# Designing a minibinder for a MarR family regulator

The target is a MarR family transcriptional regulator from Eubacterium.

Target sequence: MENRRIIRDMHCVSNKLSRQLDNLLSTQGITHMQFAILSFITRSTNDGKDVFQKNLEISFDIRPSSVSSILSLMEEKKLIKRVSVKNDARLRKIILTKEGSKKYDDVHAKVIMFENKIKSLFSDDEIKVFFNVLDKLYDYTEE

Starting binder: MDYSKFSSKTLKRMLKRTRRKYKKFEKKFRYAEGEPDYFEFLGLFLHFLFRFKAILKAYLKKEEEES

This is the structural model for those sequences.
């Protein structure tokens, strides 16, 4: 306790947790960006909205050529497909395949399990205190 | 991607842009209200964070070679 430093320990733990999340996605055979796109399409579908490449360019703040390359690879992996819109054959919406939906569900479940495993290290009272401490740090760093 | 092919100046510009992106999605990830929003922004944050780390590694190696 006497020789512990908040900055050092938070940095070290954050790096280790980020690497564990990276490993989790690696074992599932998808990249962070592919997972983000799967998540975006899931959310948009739940909201009753069609997804187009332009939506990803804007929401993800990435160049059109980068989005096109990522989508092509995801289509090759059968995670997504592009289908024509009823009134404009040149306009293609992006949808999850059955394989893409299952991949999202599998990764989503593993990320939730990862979070729950961390929470299981603590009592309910410890969790409450931990988030109170984090909130104070967020307030300080937001200044 | 092989960041070693870029100059120190180019790597420095890439670091600045990539840092801005991962910080933006870190903020969105913190304030996400629903499950798909949370995982969407988590994925984006991690993508740009690890890209930043890869560029930083190349930049530091380039600076060492030039010293």
């Amino acid at each position: 306790m006497e020789n512990r430093r908040i900055i050092r320990d938070m940095h070290c733990v954050s790096n280790k947790l980020s690497r564990q999340l990276d490993n989790l996605l690696s074992t599932q055979g998808i990249t962070h960006m592919q997972f983000a796109i799967l998540s975006f399409i899931t959310r948009s579908t739940n909201d009753g909205k069609d997804v187009f490449q332009k939506n990803l360019e804007i929401s993800f703040d990435i160049r059109p050529s980068s989005v096109s390359s990522i989508l092509s690879l995801m289509e090759e992996k059968k995670l997504i497909k592009r289908v024509s819109v009823k009134n404009d054959a040149r306009l293609r919406k992006i949808i999850l395949t059955k394989e893409g939906s299952k991949k999202y569900d599998d990764v989503h479940a593993k990320v939730i399990m990862f979070e729950n495993k961390i929470k299981s290290l603590f009592s309910d009272d410890e969790i409450k205190v931990f988030f109170n401490v984090l909130d104070k740090l967020y307030d300080y760093t937001e200044e | 991607m092989d960041y070693s092919k870029f100059s120190s100046k180019t790597l420095k510009r890439m670091l600045k842009r990539t840092r801005r992106k991962y910080k933006k999605f870190e903020k969105k990830f913190r304030y996400a209200e629903g499950e798909p929003d949370y995982f969407e922004f988590l994925g984006l944050f991690l993508h740009f964070l690890f890209r930043f780390k890869a560029i930083l590694k190349a930049y530091l190696k380039k600076e060492e070679e030039e010293s």

Every structure and binding effect described here is a computed prediction, and nothing has been measured.

## Contacts on both binder helices

What happens when the binder takes Phe25 to Tyr and Glu35 to Met? Predicted binding is weaker than for the starting design, which remains the incumbent, the best design so far. In it, Phe25 rests on the target's Phe60 and Glu35 hydrogen-bonds to the target's His108. The variant has no reliable pose, and the two substitutions cannot be separated.

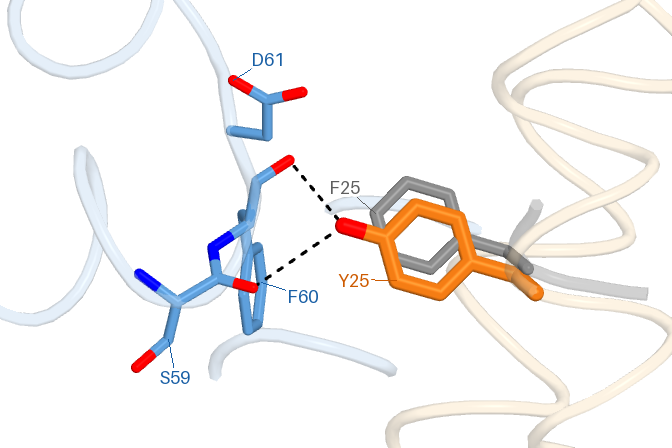
Phe25 to Tyr near the target's Ser59, Phe60 and Asp61, with old side chains gray, new ones orange and target residues blue. In every panel, a dashed line is a polar contact in that particular model; the discussion ignores those that don't recur across predictions.

Does Lys57 to Arg matter? Predicted affinity is about the same, and the incumbent stays. Neither side chain at this helix 2 position holds a steady target contact. Elsewhere, the binder gains packing on the target's Asp61 and loses its hydrogen bond to His108.

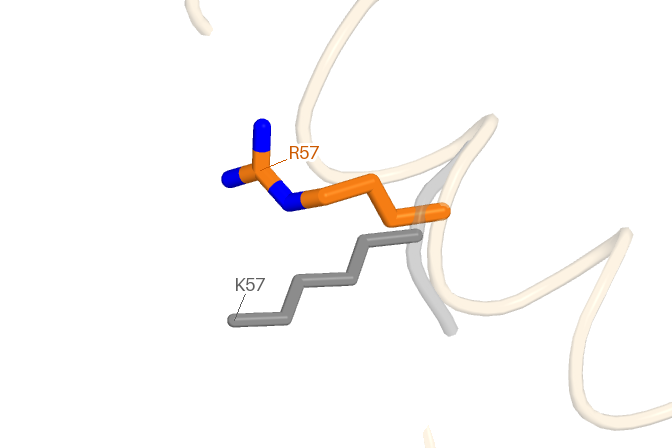
Lys57 to Arg, with no target residue close enough to draw.

How do Tyr31 to Ala and Leu44 to Tyr fare? The pair comes out behind in the prediction. Binder residue 31 barely reaches the target to begin with, whereas Leu44 sits against the target's Met33, Ala36 and Phe60. Tyrosine misses Ala36, and the binder also loses Lys24's salt bridge and the packing of Phe25 and Phe48. The larger ring may fit this hydrophobic patch poorly, though the alanine could contribute.

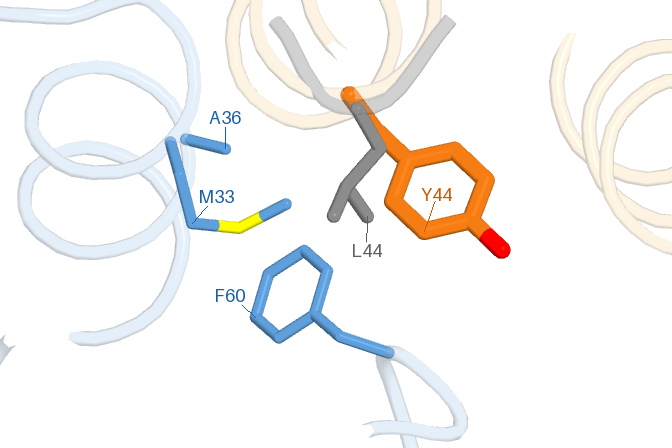
Leu44 to Tyr beside the target's Met33, Ala36 and Phe60.

What does Glu35 to Phe do alone? Computed binding goes down. At the start of helix 2, a hydrogen bond to the target's His108 gives way to ring packing on the same residue. This suggests that the site prefers a flexible, acidic side chain to an aromatic one.

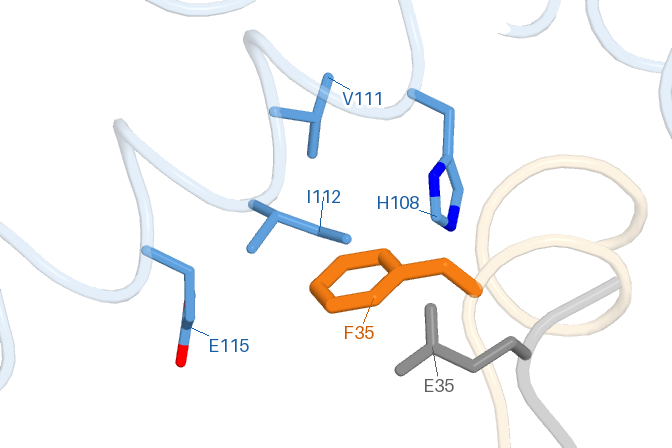
Glu35 to Phe near the target's His108, Val111, Ile112 and Glu115.

What about Arg30 to Ile, in helix 1? Predicted binding is essentially unchanged, so arginine stays. It forms a salt bridge with the target's Asp135 and lies against Tyr138, while isoleucine keeps neither contact. These interactions appear dispensable, or else small shifts elsewhere offset their loss.

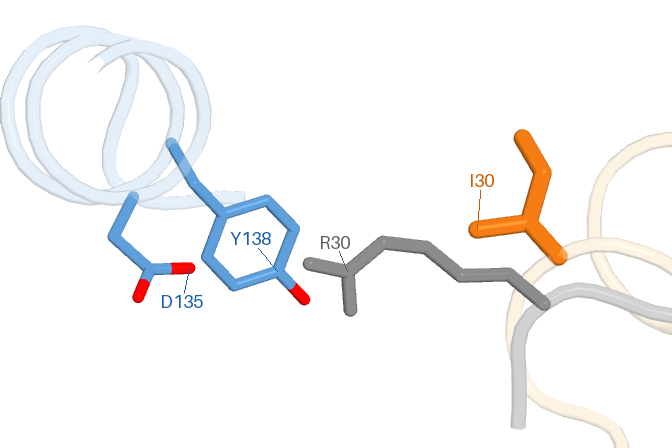
Arg30 to Ile near the target's Asp135 and Tyr138.

## Helix 2 and the target's surface from Asp22 to Phe60

What follows from Glu33 to Thr with Pro36 to Tyr? Predicted affinity is higher, and this variant becomes the incumbent. The binder's loop residue 33 has no steady contact in either form. Pro36 touches only the target's Arg43, but Tyr36 packs against Thr42, Arg43 and Tyr104, hydrogen-bonds to Asn46, and bonds through its backbone to Ser39. A broad ring with a polar tip plausibly suits this mixed surface, although the step does not isolate it.

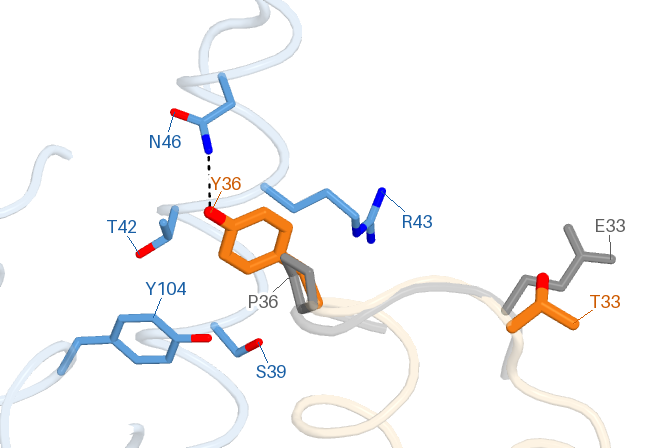
Pro36 to Tyr and Glu33 to Thr, with the target's Ser39, Thr42, Arg43, Asn46 and Tyr104.

How does the new incumbent respond to Phe25 to Tyr and Leu44 to Gly? Computed binding drops sharply, and no dependable pose emerges. Both original side chains lean on the target's Phe60. Glycine removes one of them and tends to loosen helices, while tyrosine adds a hydroxyl to the other; either could be costly.

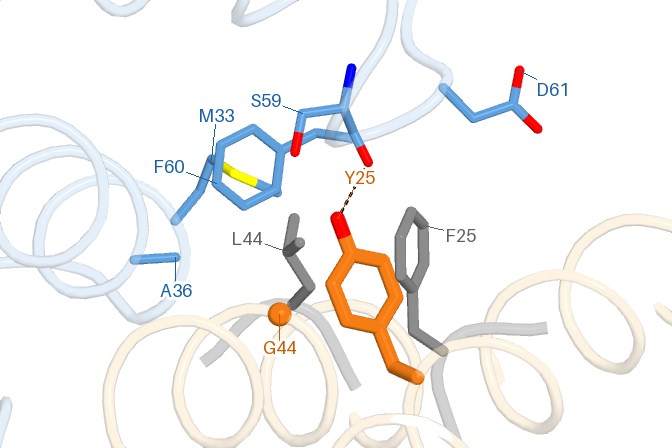
Phe25 to Tyr and Leu44 to Gly, with the target's Met33, Ala36, Ser59, Phe60 and Asp61.

What is the effect of Glu40 to Thr and Leu46 to Arg? Together they are predicted to stabilize the complex, and both are carried forward. Binder residue 40 gives up a salt bridge with the target's Arg43, keeps its packing on Phe40 and Phe60, and gains hydrogen bonds to Ser39 and the Phe40 backbone. Arg46 trades contact with the target's Leu21 for a salt bridge with Asp22, while still lying against His32. Each seems to match nearby polar groups, so the credit cannot be divided.

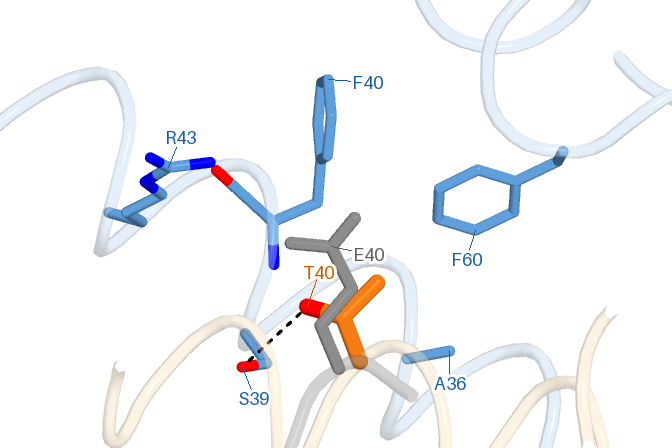
Glu40 to Thr among the target's Ala36, Ser39, Phe40, Arg43 and Phe60.

Where does Phe50 to Leu lead? It comes out ahead in the prediction and joins the incumbent. Phenylalanine presses against the target's Asp22 and His32, which leucine only grazes. Contacts alone do not explain the gain; perhaps the smaller side chain leaves more room for the binder's Arg46, which engages the same residues.

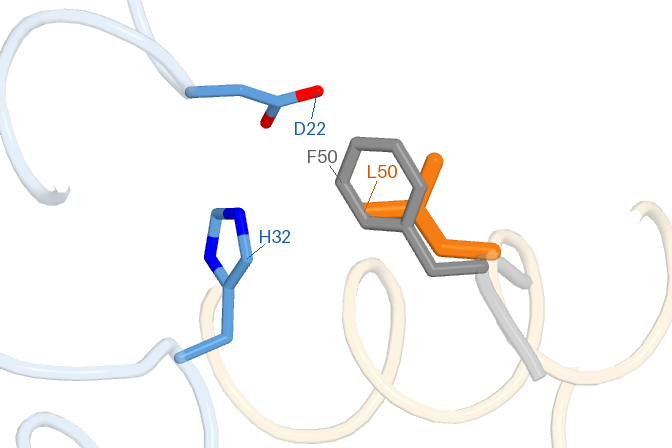
Phe50 to Leu beside the target's Asp22 and His32.

## The end of helix 1 and nearby positions

What do Arg30 to Tyr and Tyr38 to Glu bring? Predicted binding is much weaker, with no trustworthy pose. In the incumbent, Arg30 rests on the target's Tyr138, and Tyr38 has no steady target contact. A new acid near the target's Glu115 might be repelled, but neither substitution is isolated here.

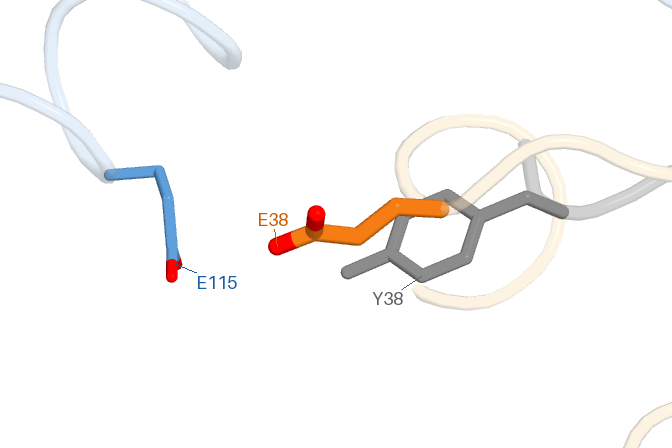
Tyr38 to Glu near the target's Glu115, with the variant laid onto the earlier design's pose.

And Arg30 to Tyr with Tyr31 to Lys? Predicted affinity is lower. Tyr30 keeps the packing on the target's Tyr138 and adds a hydrogen bond to Asp135, while binder residue 31 stays out of steady contact. The binder's Lys21 loses its packing on the target's Asp61, but the contacts offer no clear explanation.

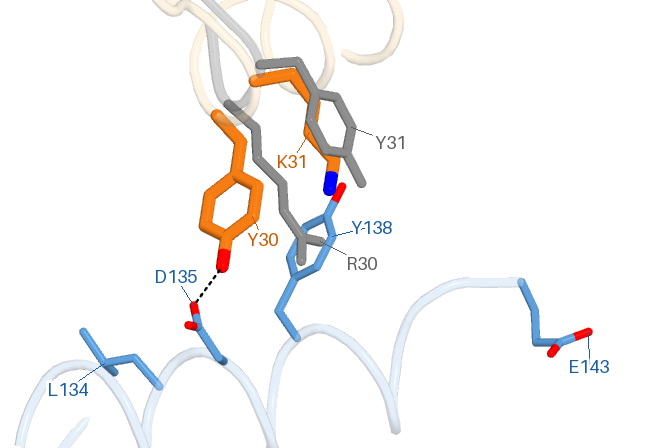
Arg30 to Tyr and Tyr31 to Lys, with the target's Leu134, Asp135, Tyr138 and Glu143.

How does Arg30 to Tyr do alongside Glu65 to Leu? This variant falls far behind in the prediction. Binder residue 65 has no steady contact either way. Tyr30 hydrogen-bonds to the target's Asp135 and the backbone at Leu134 and Asp135, and the binder's Lys27 gains a salt bridge with Glu142. Meanwhile, the binder's Lys24 and Phe25 stop packing on the target's Asp61, hinting that helix 1 shifts.

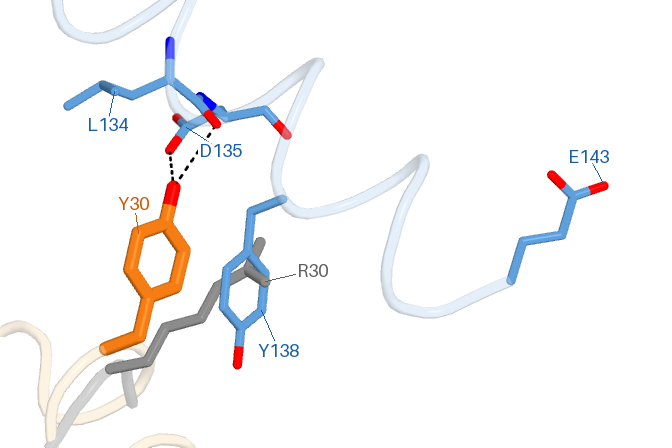
Arg30 to Tyr with the target's Leu134, Asp135, Tyr138 and Glu143.

What if Arg17 to Asp accompanies Arg30 to Tyr? Computed binding goes down steeply. Removing the binder's Arg17 ends a like-charge encounter with the target's Arg63, yet aspartate gains no steady partner. Tyr30 again bonds around the target's Asp135, while the binder's Glu35 loses hold of His108 and Lys24 loses packing on Asp61. Any electrostatic relief appears to be outweighed.

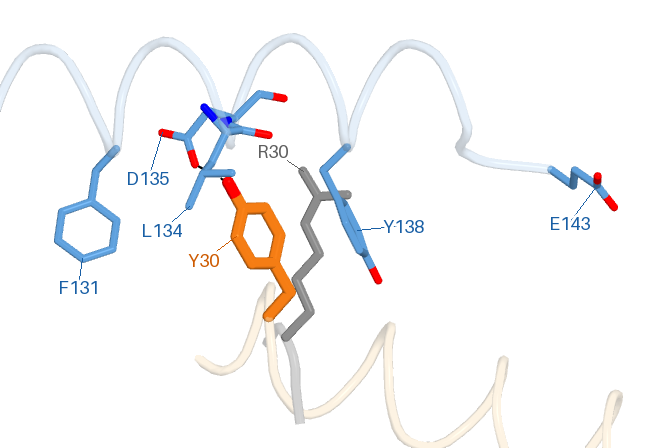
Arg30 to Tyr near the target's Phe131, Leu134, Asp135, Tyr138 and Glu143.

What comes of Tyr31 to Lys with Thr40 to Ala? The pair is predicted to destabilize the complex greatly, and the pose becomes uncertain. The binder's Tyr31 has no steady target contact, whereas Thr40 hydrogen-bonds to the target's Ser39 and Phe40 backbone and nestles against Phe40 and Phe60. Alanine lacks threonine's hydroxyl and branch, making it the likelier cause, though that is unproven.

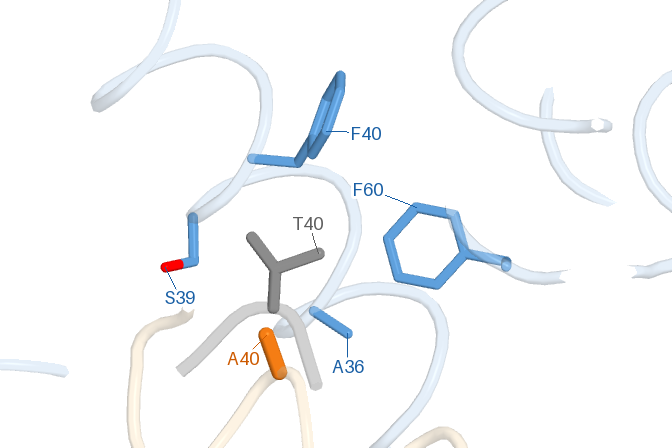
Thr40 to Ala among the target's Ala36, Ser39, Phe40 and Phe60.

What does Arg30 to Tyr do by itself? Predicted affinity is far lower, so this substitution could account for the earlier losses that include it. Tyrosine adds hydrogen bonds and packing at the target's Leu134 and Asp135, but the binder's Lys21 and Phe25 lose their packing on Asp61. Every Tyr30 variant with a reliable pose loses some packing there, suggesting that the ring gains local contacts at the expense of helix 1's seating.

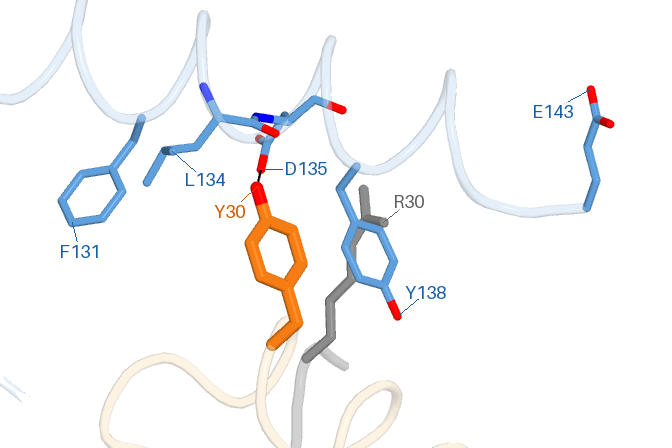
Arg30 to Tyr with the target's Phe131, Leu134, Asp135, Tyr138 and Glu143.

## The face of helix 2 and the binder's periphery

How do Leu44 to Ala and Arg46 to Leu compare with the incumbent? Predicted binding is far weaker. Ala44 still reaches the target's Phe60 but loses Met33 and Ala36. Leu46 regains the target's Leu21 while giving up the Asp22 salt bridge and a hydrogen bond to Ser18. Lost hydrophobic filling and lost charge pairing may both contribute.

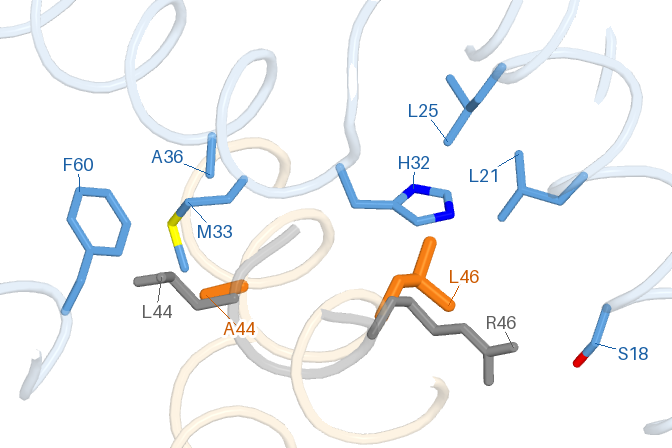
Arg46 to Leu and Leu44 to Ala, with the target's Ser18, Leu21, Leu25, His32, Met33, Ala36 and Phe60.

Does Ser8 to Thr make a difference? Computed binding holds about level, and serine stays. This position early in helix 1 has no steady target contact with either of these similar side chains.

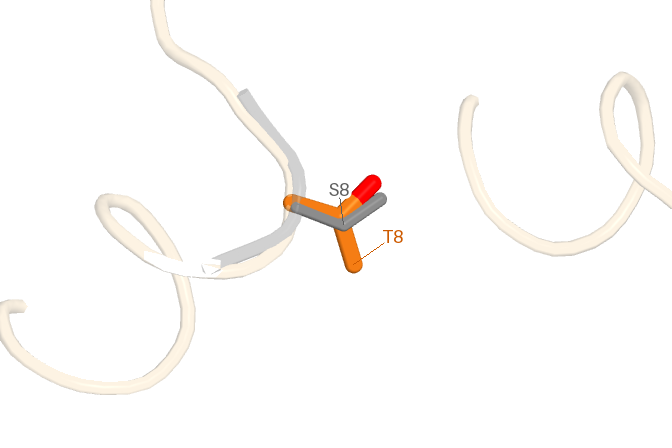
Ser8 to Thr, with no target residue near enough to draw.

What about Glu35 to Tyr with Asp37 to Glu? They come out behind in the prediction. Tyr35 retains the hydrogen bond and packing with the target's His108, and Glu37 retains the salt bridge and packing with Arg43. The contacts do not explain the loss, although it echoes the earlier result with a ring at binder position 35.

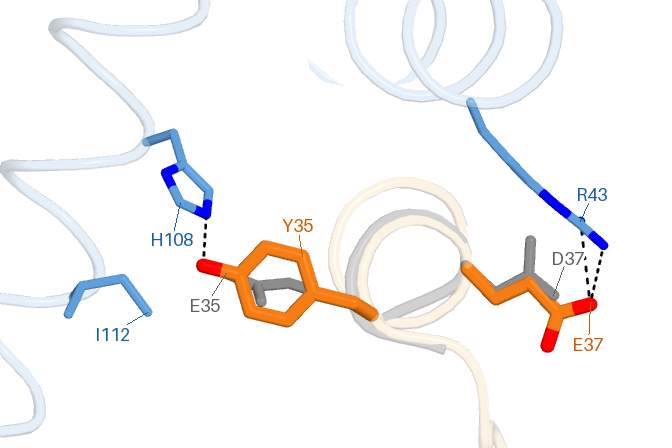
Glu35 to Tyr and Asp37 to Glu, with the target's Arg43, His108 and Ile112.

What results from Phe39 to Val and Leu50 to Phe? Predicted affinity falls a long way, and no pose can be assigned with confidence. The binder's Phe39 sits among the target's Phe35, His108, Val111 and Ile112, a pocket that valine probably underfills. Phe50 also reverses an earlier gain, so the loss cannot be pinned on valine alone.

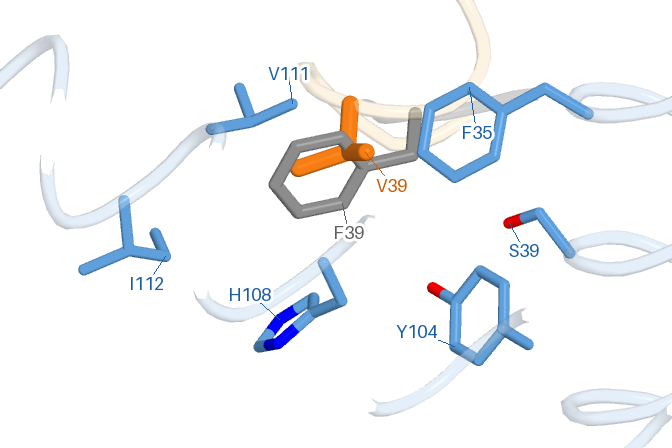
Phe39 to Val with the target's Phe35, Ser39, Tyr104, His108, Val111 and Ile112, the variant laid onto the earlier design's pose.

## The interface as a whole

The best design carries Glu33 to Thr, Pro36 to Tyr, Glu40 to Thr, Leu46 to Arg and Phe50 to Leu. Its predicted binding is much stronger than the starting design's, and its modelled interface is confident.

Final binder: MDYSKFSSKTLKRMLKRTRRKYKKFEKKFRYATGEYDYFTFLGLFRHFLLRFKAILKAYLKKEEEES

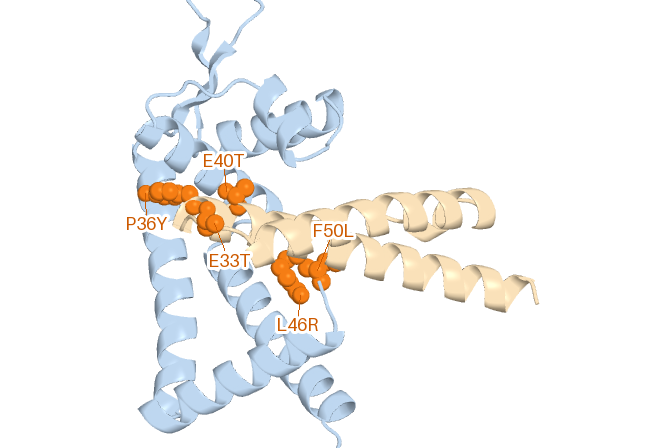
The final complex, with the target pale blue, the binder pale orange and the side chains that differ from the start as orange spheres.

The predictions favor a binder whose helix 2 carries most of the interface. Its hydrophobic anchors are a large ring at position 39, in the pocket by the target's Phe35 and Val111, and leucine at 44, against Met33, Ala36 and Phe60. Around them, favored designs place tyrosine at 36 reaching the target's Asn46, a small hydroxyl side chain at 40 for Ser39, and arginine at 46 for Asp22. Much of this evidence comes from paired substitutions. Single substitutions support leucine over phenylalanine at 50, and glutamate over phenylalanine at 35, facing the target's His108.

On helix 1, the favored designs keep Lys21, Lys24 and Phe25 against the target's Phe60 and Asp61. The predictions argue against tyrosine at binder position 30, rings at 35 and, less directly, smaller side chains at 39, 40 or 44 or a bulkier one at 44. They favor a good overall fit, which extra contacts at one position do not guarantee.